The binder covers a largely helical surface of SigV, an RNA polymerase sigma factor from Bacilli, where exposed leucines and aromatic rings lie among charged side chains. The starting design is a 64-residue minibinder of two helices joined by a loop. All structures and effects described here come from computational prediction, and none has been confirmed by experiment.

Target sequence: MDSLEMSQLAIAGDEEAFLALMQLHKEALLRTAFAFLKDEHSALEALQETTYRAYMKIHTVKNPAYLKTWLIRIMMNYCQDQLKTNKRLVMDGRANEAGTTSNFEQLELAEALASLNEKEQQLIYLKYFQDIKIKDIAALEKVPEGTIKSRLHKTLRTLRRHFEGKGEMDHV

Starting binder sequence: MSEEEKEKEIEKLMEIMEKLDEKLKEALERFDDDDEETLEEIEEILRMLFKLRSMLERVFIRRQ

Folding the sequences together gives this model.
């Protein structure tokens, strides 16, 4: 049974196919969750929640060929929502120790990526972290491939602007 | 693998990431929408940086 057949059955309501589909993509989903949340326990919770959300919504998927991309996006949406909620709650004890935060997580690239808006972050992660093809991203978004290419170029210009300002910025 | 060997591996990976950060900055400064060669360079650097970050995060998780 290939991945496309499994996806078609899962969309049609076959629970065994759905569970197999989630197992097939478990590693990609956990890698995604971990990249955003940086905590193993939180990443496992994100996988559970993503599985639940996918189960409730998989029947709405029109094209099974991009189901992996669809799942990863559900995961990213959950992670981004969690980061917003945790932002209001003080994250002491789980962050790097304040006096020693000059480690690699404070590199200019990490700050640049975090400064992107949520859609820009998703696009960068889909394309470069998960190596999802532009055609699959375009199919999920229901836009031409050229539109996705244009959004990637815009995102790269946002990164350029961040690097140009951030290295010399000492403003309030 | 010993703790000392893990720390040396982390330091190497961070050094590579810093060099890639500089290359990324330089490529972004050159980037034009019609410059496919520079775009390919940026994309490859981003893929490498994400891979390296994933490797570092895996090591840090094991230590926490």
């Amino acid at each position: 049974m290939d991945s496309l057949e499994m996806s078609q059955l899962a969309i049609a309501g076959d629970e065994e196919a759905f569970l197999a589909l989630m197992q097939l993509h478990k590693e990609a989903l956990l890698r995604t969750a971990f990249a955003f949340l940086k905590d193993e326990h939180s990443a496992l919770e994100a996988l559970q929640e993503t599985t639940y959300r996918a189960y409730m919504k998989i029947h709405t998927v029109k094209n099974p060929a991009y189901l992996k991309t669809w799942l990863i996006r559900i995961m990213m949406n959950y992670c981004q929502d969690q980061l917003k909620t945790n932002k209001r709650l003080v994250m002491d004890g789980r962050a790097n120790e304040a006096g020693t935060t000059s480690n690699f997580e404070q590199l200019e690239l990490a700050e640049a990526l975090a400064s992107l808006n949520e859609k820009e972050q998703q696009l960068i992660y889909l394309k470069y972290f998960q190596d999802i093809k532009i055609k699959d991203i375009a199919a999920l978004e229901k836009v031409p491939e050229g539109t996705i290419k244009s959004r990637l170029h815009k995102t790269l210009r946002t990164l350029r602007r961040h690097f140009e300002g951030k290295g010399e910025m000492d403003h309030v | 693998m010993s703790e000392e060997e893990k720390e040396k591996e982390i330091e190497k990976l961070m050094e590579i990431m810093e060099k890639l950060d500089e290359k990324l900055k330089e490529a972004l400064e050159r980037f034009d929408d019609d410059d496919e060669e520079t775009l390919e360079e940026i994309e490859e650097i981003l893929r490498m940086l994400f891979k390296l970050r994933s490797m570092l995060e895996r090591v840090f998780i094991r230590r926490q």

Initially, binder helix 1 lies against target L107, E108 and F163, and the loop meets target H153, L156, R157 and R160. Helix 2 crosses the hydrophobic patch around target Y128 and reaches target F34 and F104. Mutations always refer to the binder. Each mutant is built on and compared with the baseline, the best design up to that point.

F31W is predicted to be advantageous and becomes the baseline. Like phenylalanine, this loop tryptophan rests against target H153 and L156 and keeps a backbone hydrogen bond to target R160. It also reaches target R157, so the larger ring probably helps by covering more surface.

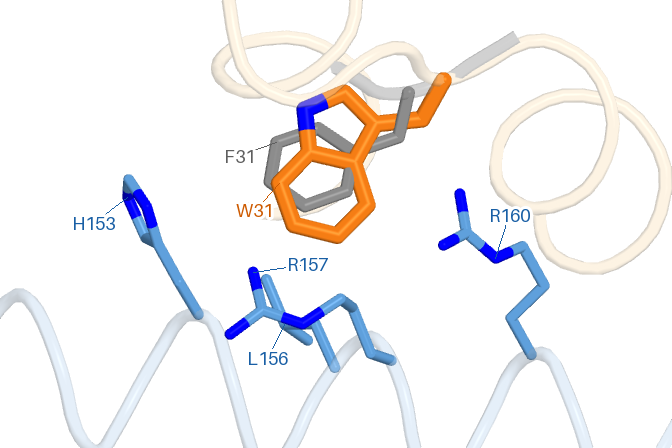
F31W beside target H153, L156, R157 and R160, with the old side chain in gray, the new one in orange and target residues in blue. Only one of the repeated predictions is pictured each time, with dashes for its possible hydrogen bonds; the text goes by what most predictions agree on, which may be fewer bonds.

The combination L28Y, L46N, E57I and I61G is predicted to be severely damaging. No reliable binding arrangement emerges. In the baseline, binder L28 nestles against target L159, R160 and F163, L46 against target Y128, and E57 against target F34 and F104, while I61 is peripheral. Disturbing the two leucines is a plausible cause, but no mutation is isolated.

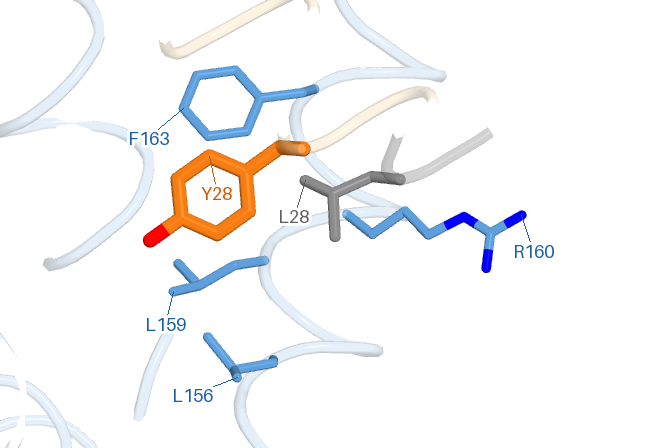
L28Y near target L156, L159, R160 and F163.

For W31S, D33R, R47W and F50L together, predicted affinity is far lower, and the binder's placement is uncertain. The set removes the loop's large ring, puts a positive charge where D33 paired with target R157, and alters two helix 2 residues touching target Y128. Their separate contributions are unknown.

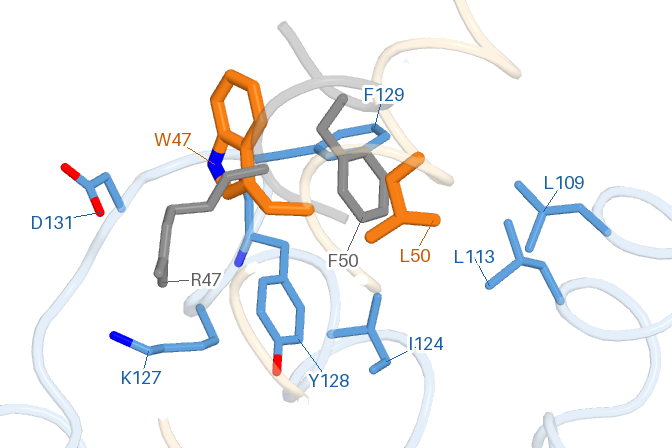
F50L and R47W with target L109, L113, I124, K127, Y128, F129 and D131.

K51A is predicted to be tolerated, with no gain, so the baseline stands. Neither lysine nor alanine at this helix 2 position makes lasting contact with the target, which fits the neutral result.

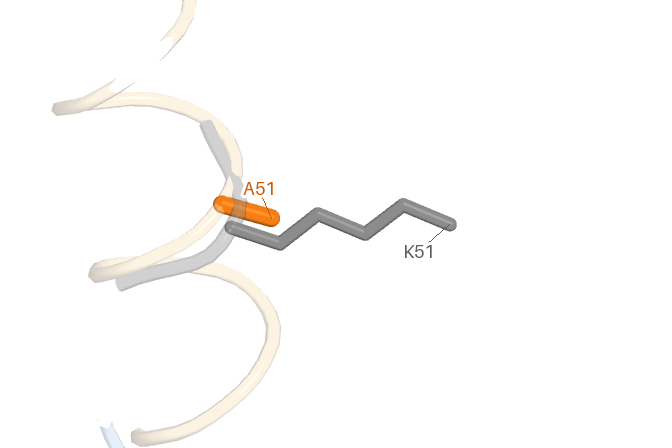
K51A, with no target residue close enough to be drawn.

The predicted effect of W31Y is negative. Tyrosine keeps the backbone hydrogen bond to target R160 and adds one to target H153, but gives up the packing against target H153, L156 and R157. Broad ring contact appears to be worth more here than an extra polar bond.

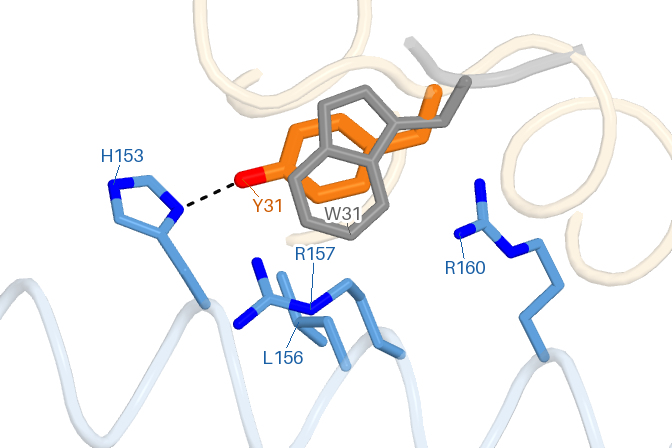
W31Y beside target H153, L156, R157 and R160.

L46R is expected to be a much weaker binder. The helix 2 leucine lies against target Y128, and with arginine the complex has no dependable model. A long, charged side chain is probably costly to bury at this hydrophobic site.

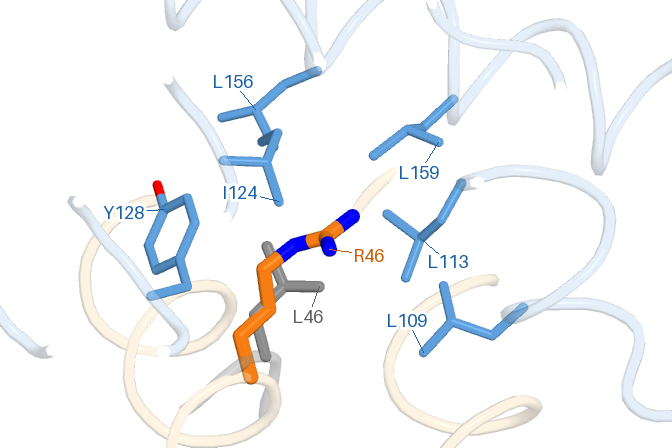
L46R among target L109, L113, I124, Y128, L156 and L159.

With E43D, predicted affinity is higher, and the mutant becomes the baseline. Both acids touch and hydrogen-bond to target Y128, so local contacts do not explain the gain. Elsewhere, binder M17 gains target F104, and binder D21 gains target L107 and a hydrogen bond to the backbone of target L109, while binder M14 and E57 lose contacts. The shorter side chain may let the helices settle slightly differently.

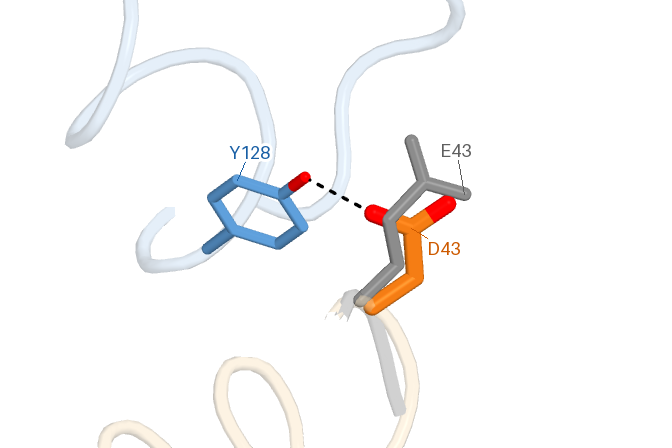
E43D beside target Y128.

The mutant carrying L28M, W31F, R53W and S54G is expected to be a weaker binder. Methionine preserves the contacts of L28, but F31 loses target H153 and the hydrogen bond to target R160. On helix 2, W53 reaches target F129 but forfeits arginine's hydrogen bonds to target Y125 and the backbone of target A35, and G54 cannot keep serine's bond to target R31. Any of these losses could contribute.

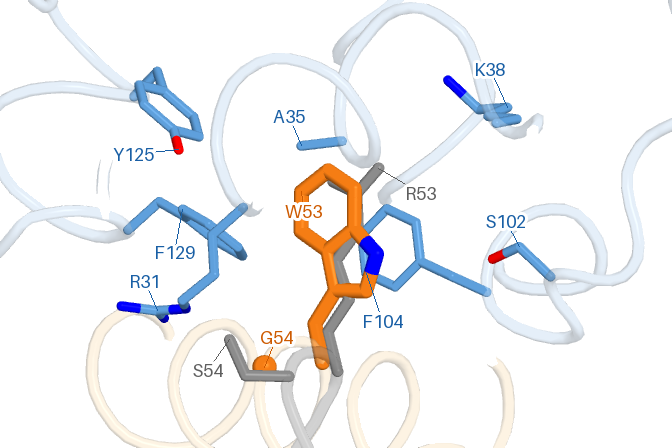
R53W and S54G with target R31, A35, K38, F104, Y125 and F129.

L39F, R47P, F60Y and I61F are jointly predicted to be damaging. Binder F39 extends from target H153 to L152 and L156, P47 still touches target Y128, and F61 keeps target F34, while Y60 makes no lasting contact. Helix 1, however, loses contacts with target N103, F104 and L107. Proline lacks a backbone amide hydrogen and may distort helix 2, although it is not tested alone.

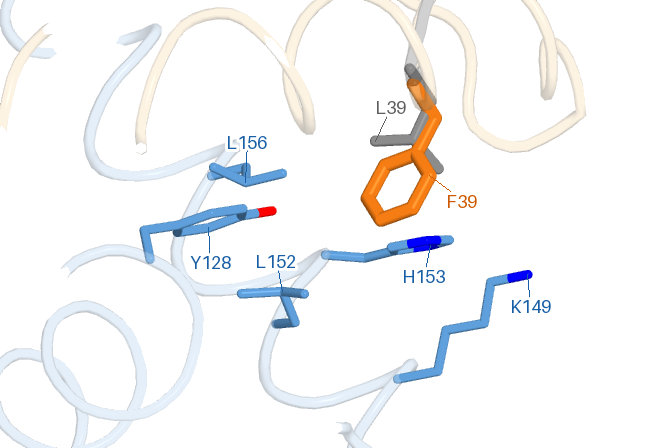
L39F near target Y128, L152, H153 and L156.

Combining I10T, D21E, L24Q and L39F leaves predicted affinity about the same, and the baseline is retained. Binder T10 meets target N103, E21 reproduces the aspartate's contacts, and F39 again spreads onto target L152 and L156. Meanwhile, Q24 abandons the leucine's hydrophobic contacts with target L109 and F163. Gains and losses may cancel.

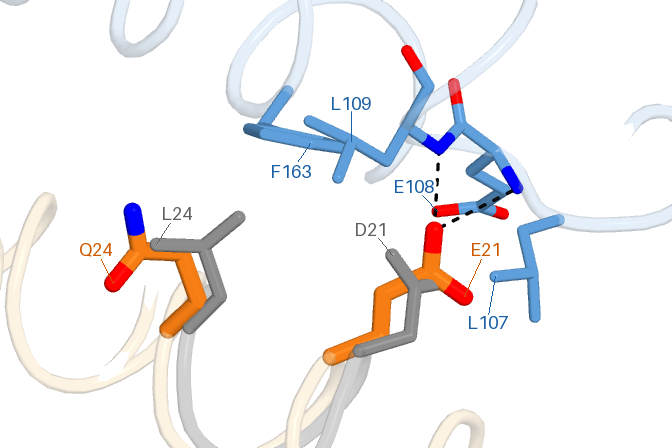
D21E and L24Q with target L107, E108, L109 and F163.

The predicted effect of I10V, L28F, L46Y and F50Y is strongly negative. The binder has no trustworthy placement. Binder I10 only grazes the target, but the other three mutations enlarge side chains already fitted against it, including F50 among target L113, I124, Y125, Y128 and F129. Crowding and buried hydroxyl groups are possible causes.

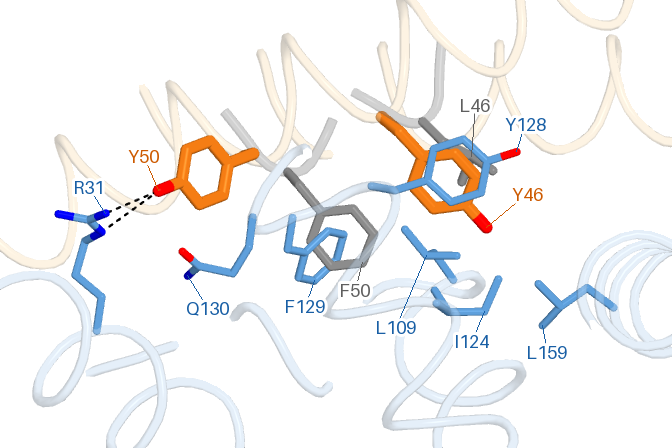
F50Y and L46Y with target R31, L109, I124, Y128, F129 and L159.

M14Y, K25L, L46V and R53F together give a much lower predicted affinity, with no credible bound arrangement. The original binder residues contact target N103, F163, the L109/Y128 pair and the A35/F104/Y125 region, respectively. Valine is shorter than leucine and less suited to a helix, but the accompanying mutations prevent assigning the loss to it.

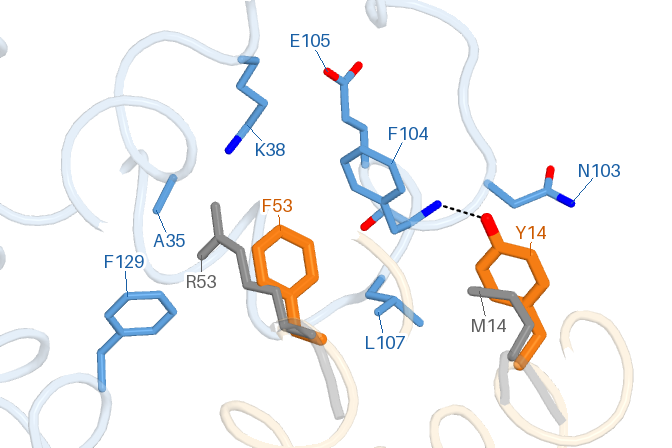
R53F and M14Y with target A35, K38, N103, F104, L107 and F129.

The set D21N, L39M, F50L and R53Q is predicted to be advantageous and is carried forward. The binder shifts on the target. Its M39 trades target H153 for L152 and L156, and L50 gains target L109 while releasing L113 and I124. Binder Q53 hydrogen-bonds to the backbone of target A110 and no longer holds a positive charge near target K38. Likewise, N21 removes a negative charge near target E108, though its backbone-directed hydrogen bonds disappear, and binder K25 now pairs with that glutamate. Reduced repulsion may help, but the credit belongs to the set. F50L, earlier part of a damaging combination, is evidently acceptable in this context.

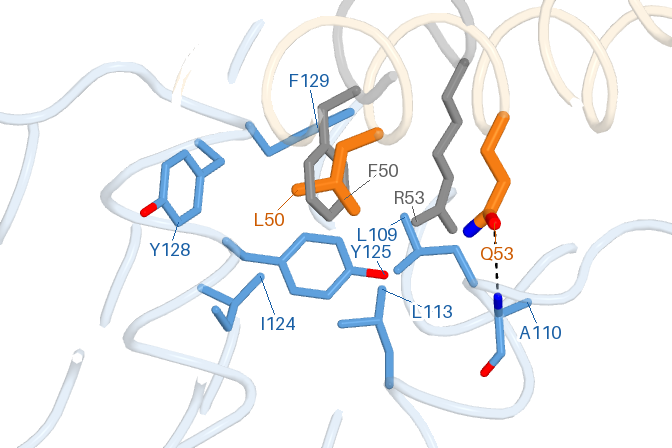
F50L and R53Q with target L109, A110, L113, I124, Y125, Y128 and F129.

Predicted affinity is lower for E36D, D43Q, L56V and R58I. Binder position 36 remains out of contact, and the other three keep their partners, target Y128, F104 and F34, so direct contacts explain little. Elsewhere, hydrogen bonds from binder L28 to target R160 and from binder Q53 to target A110 are lost, suggesting a subtle change in fit.

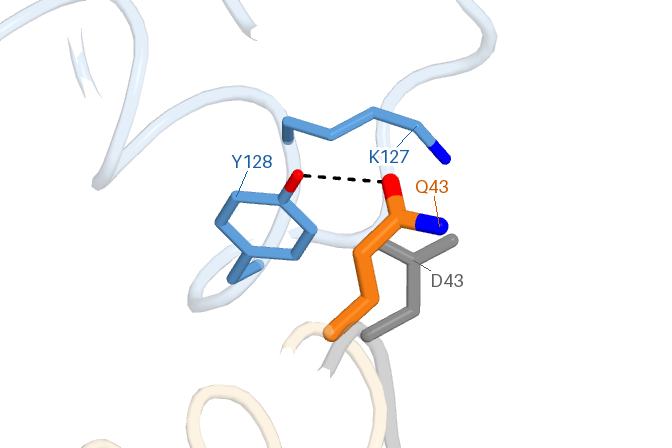
D43Q beside target K127 and Y128.

R62G has a neutral predicted effect and is not kept. The arginine, in the binder's tail, only brushes target E40, so little is lost when glycine leaves that contact unmade.

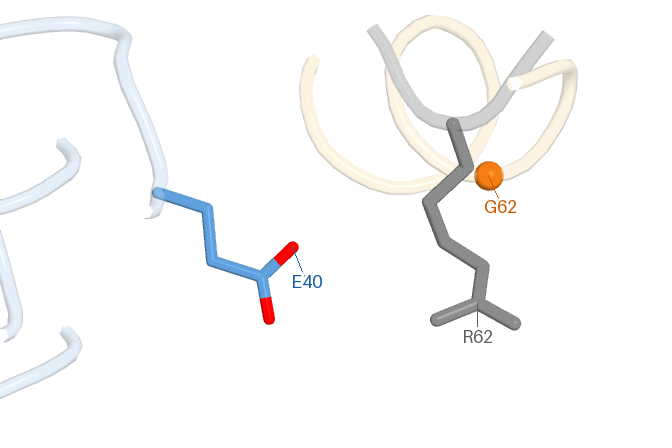
R62G near target E40.

L46E is predicted to be highly damaging. It replaces a leucine lying against target L109 and Y128, and no convincing complex results. Since arginine has the same effect, the site appears to reject charge of either sign.

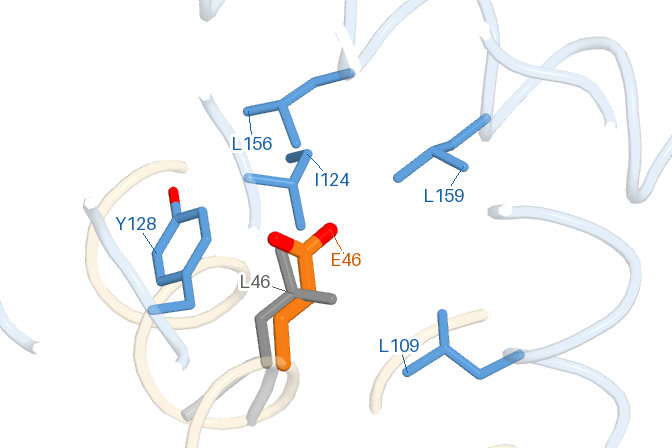
L46E laid onto the earlier design's pose, with target L109, I124, Y128, L156 and L159.

For N21Y, D33N, S54G and L56F, the predicted effect is negative. Binder Y21 makes fuller contact with target E108 and L109, and F56 adds target L107. However, N33 cannot form the salt bridge to target R157, G54 retains little contact with target F129, and binder K25 loses its bridge to target E108. The added aromatic surface seemingly fails to compensate.

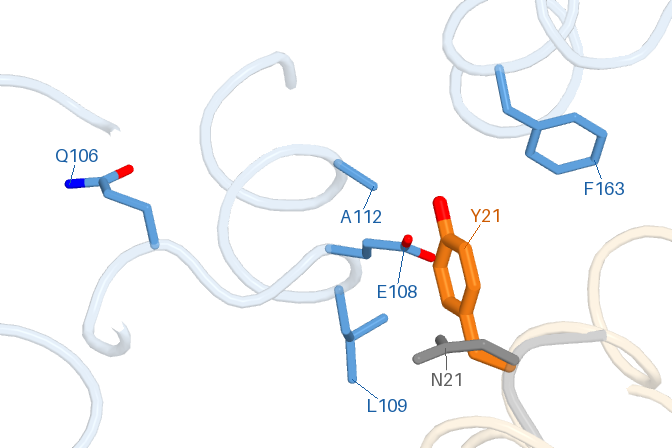
N21Y with target Q106, E108, L109, A112 and F163.

The mutant with M14K, M17I, N21T and S54Y is expected to be a stronger binder and becomes the baseline. Where serine touched only target F129, Y54 also covers target R31, F34 and A35. On helix 1, K14 moves from target Q106 to L107, I17 sits against target L107 and L109, and T21 reaches target F163. Binder R58 gains a salt bridge to target E40, although Q53 loses its hydrogen bond. Broader packing by both helices is a likely explanation, with no single mutation isolated.

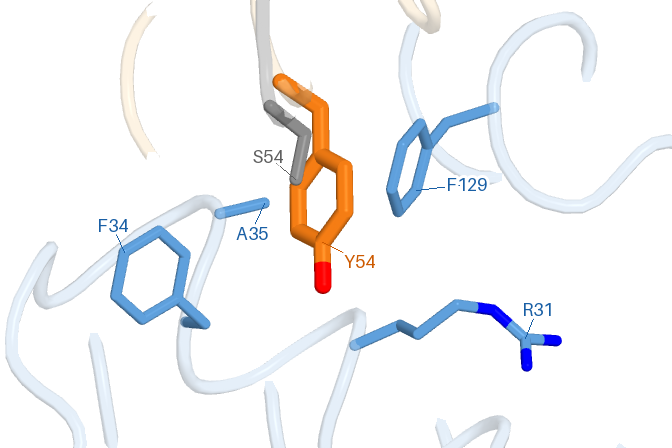
S54Y with target R31, F34, A35 and F129.

E22F is predicted to be tolerated without benefit and is not adopted. It removes a negative charge near target E108, but the ring finds no stable partner, and binder K14 loses target L107. Relieving this repulsion apparently offers no net gain.

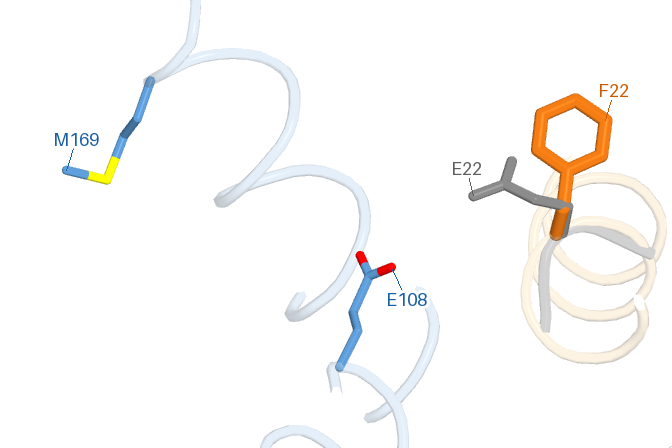
E22F near target E108 and M169.

The best design overall carries M14K, M17I, D21T, F31W, L39M, E43D, F50L, R53Q and S54Y. Its interface is modelled with confidence, and its predicted affinity is far higher than that of the starting design.

Final binder sequence: MSEEEKEKEIEKLKEIIEKLTEKLKEALERWDDDDEETMEEIDEILRMLLKLQYMLERVFIRRQ

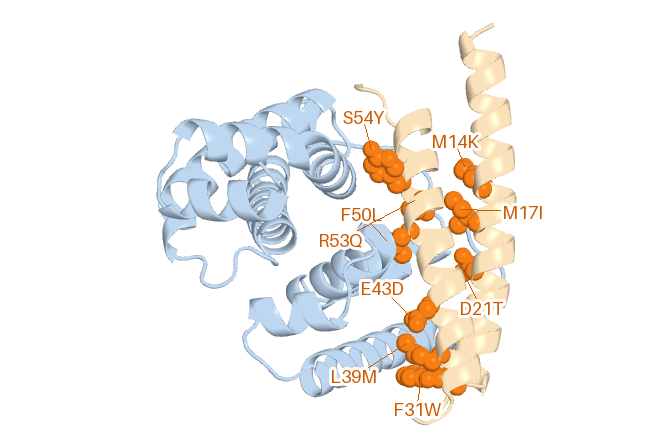
The whole final complex, with the target in pale blue, the binder in pale orange and side chains that differ from the start as orange spheres.

Against this target, the predictions favor a hydrophobic center with closely fitted side chains. Binder position 46 is best kept as leucine against target Y128, since every mutant that changes it fares far worse, although only arginine and glutamate are tested alone. Single mutations also support tryptophan at binder position 31, across target H153, L156 and R157, and aspartate over glutamate at position 43, beside target Y128.

With less direct evidence, the predictions favor binder L28 against target L159 and F163, M39 against target L152 and L156, L50 in the patch around target Y125 and F129, I17 against target L107 and L109, and Y54 over target F34 and A35. Neutral polar residues at binder positions 21 and 53 accompany gains, and salt bridges from binder K25, D33 and R58 to target E108, R157 and E40 border the interface. The models argue against charge at binder position 46 and a smaller side chain at 31, and more tentatively against aromatic rings at 28 or proline within helix 2. The substitutions tried at binder positions 22, 51 and 62 make little predicted difference.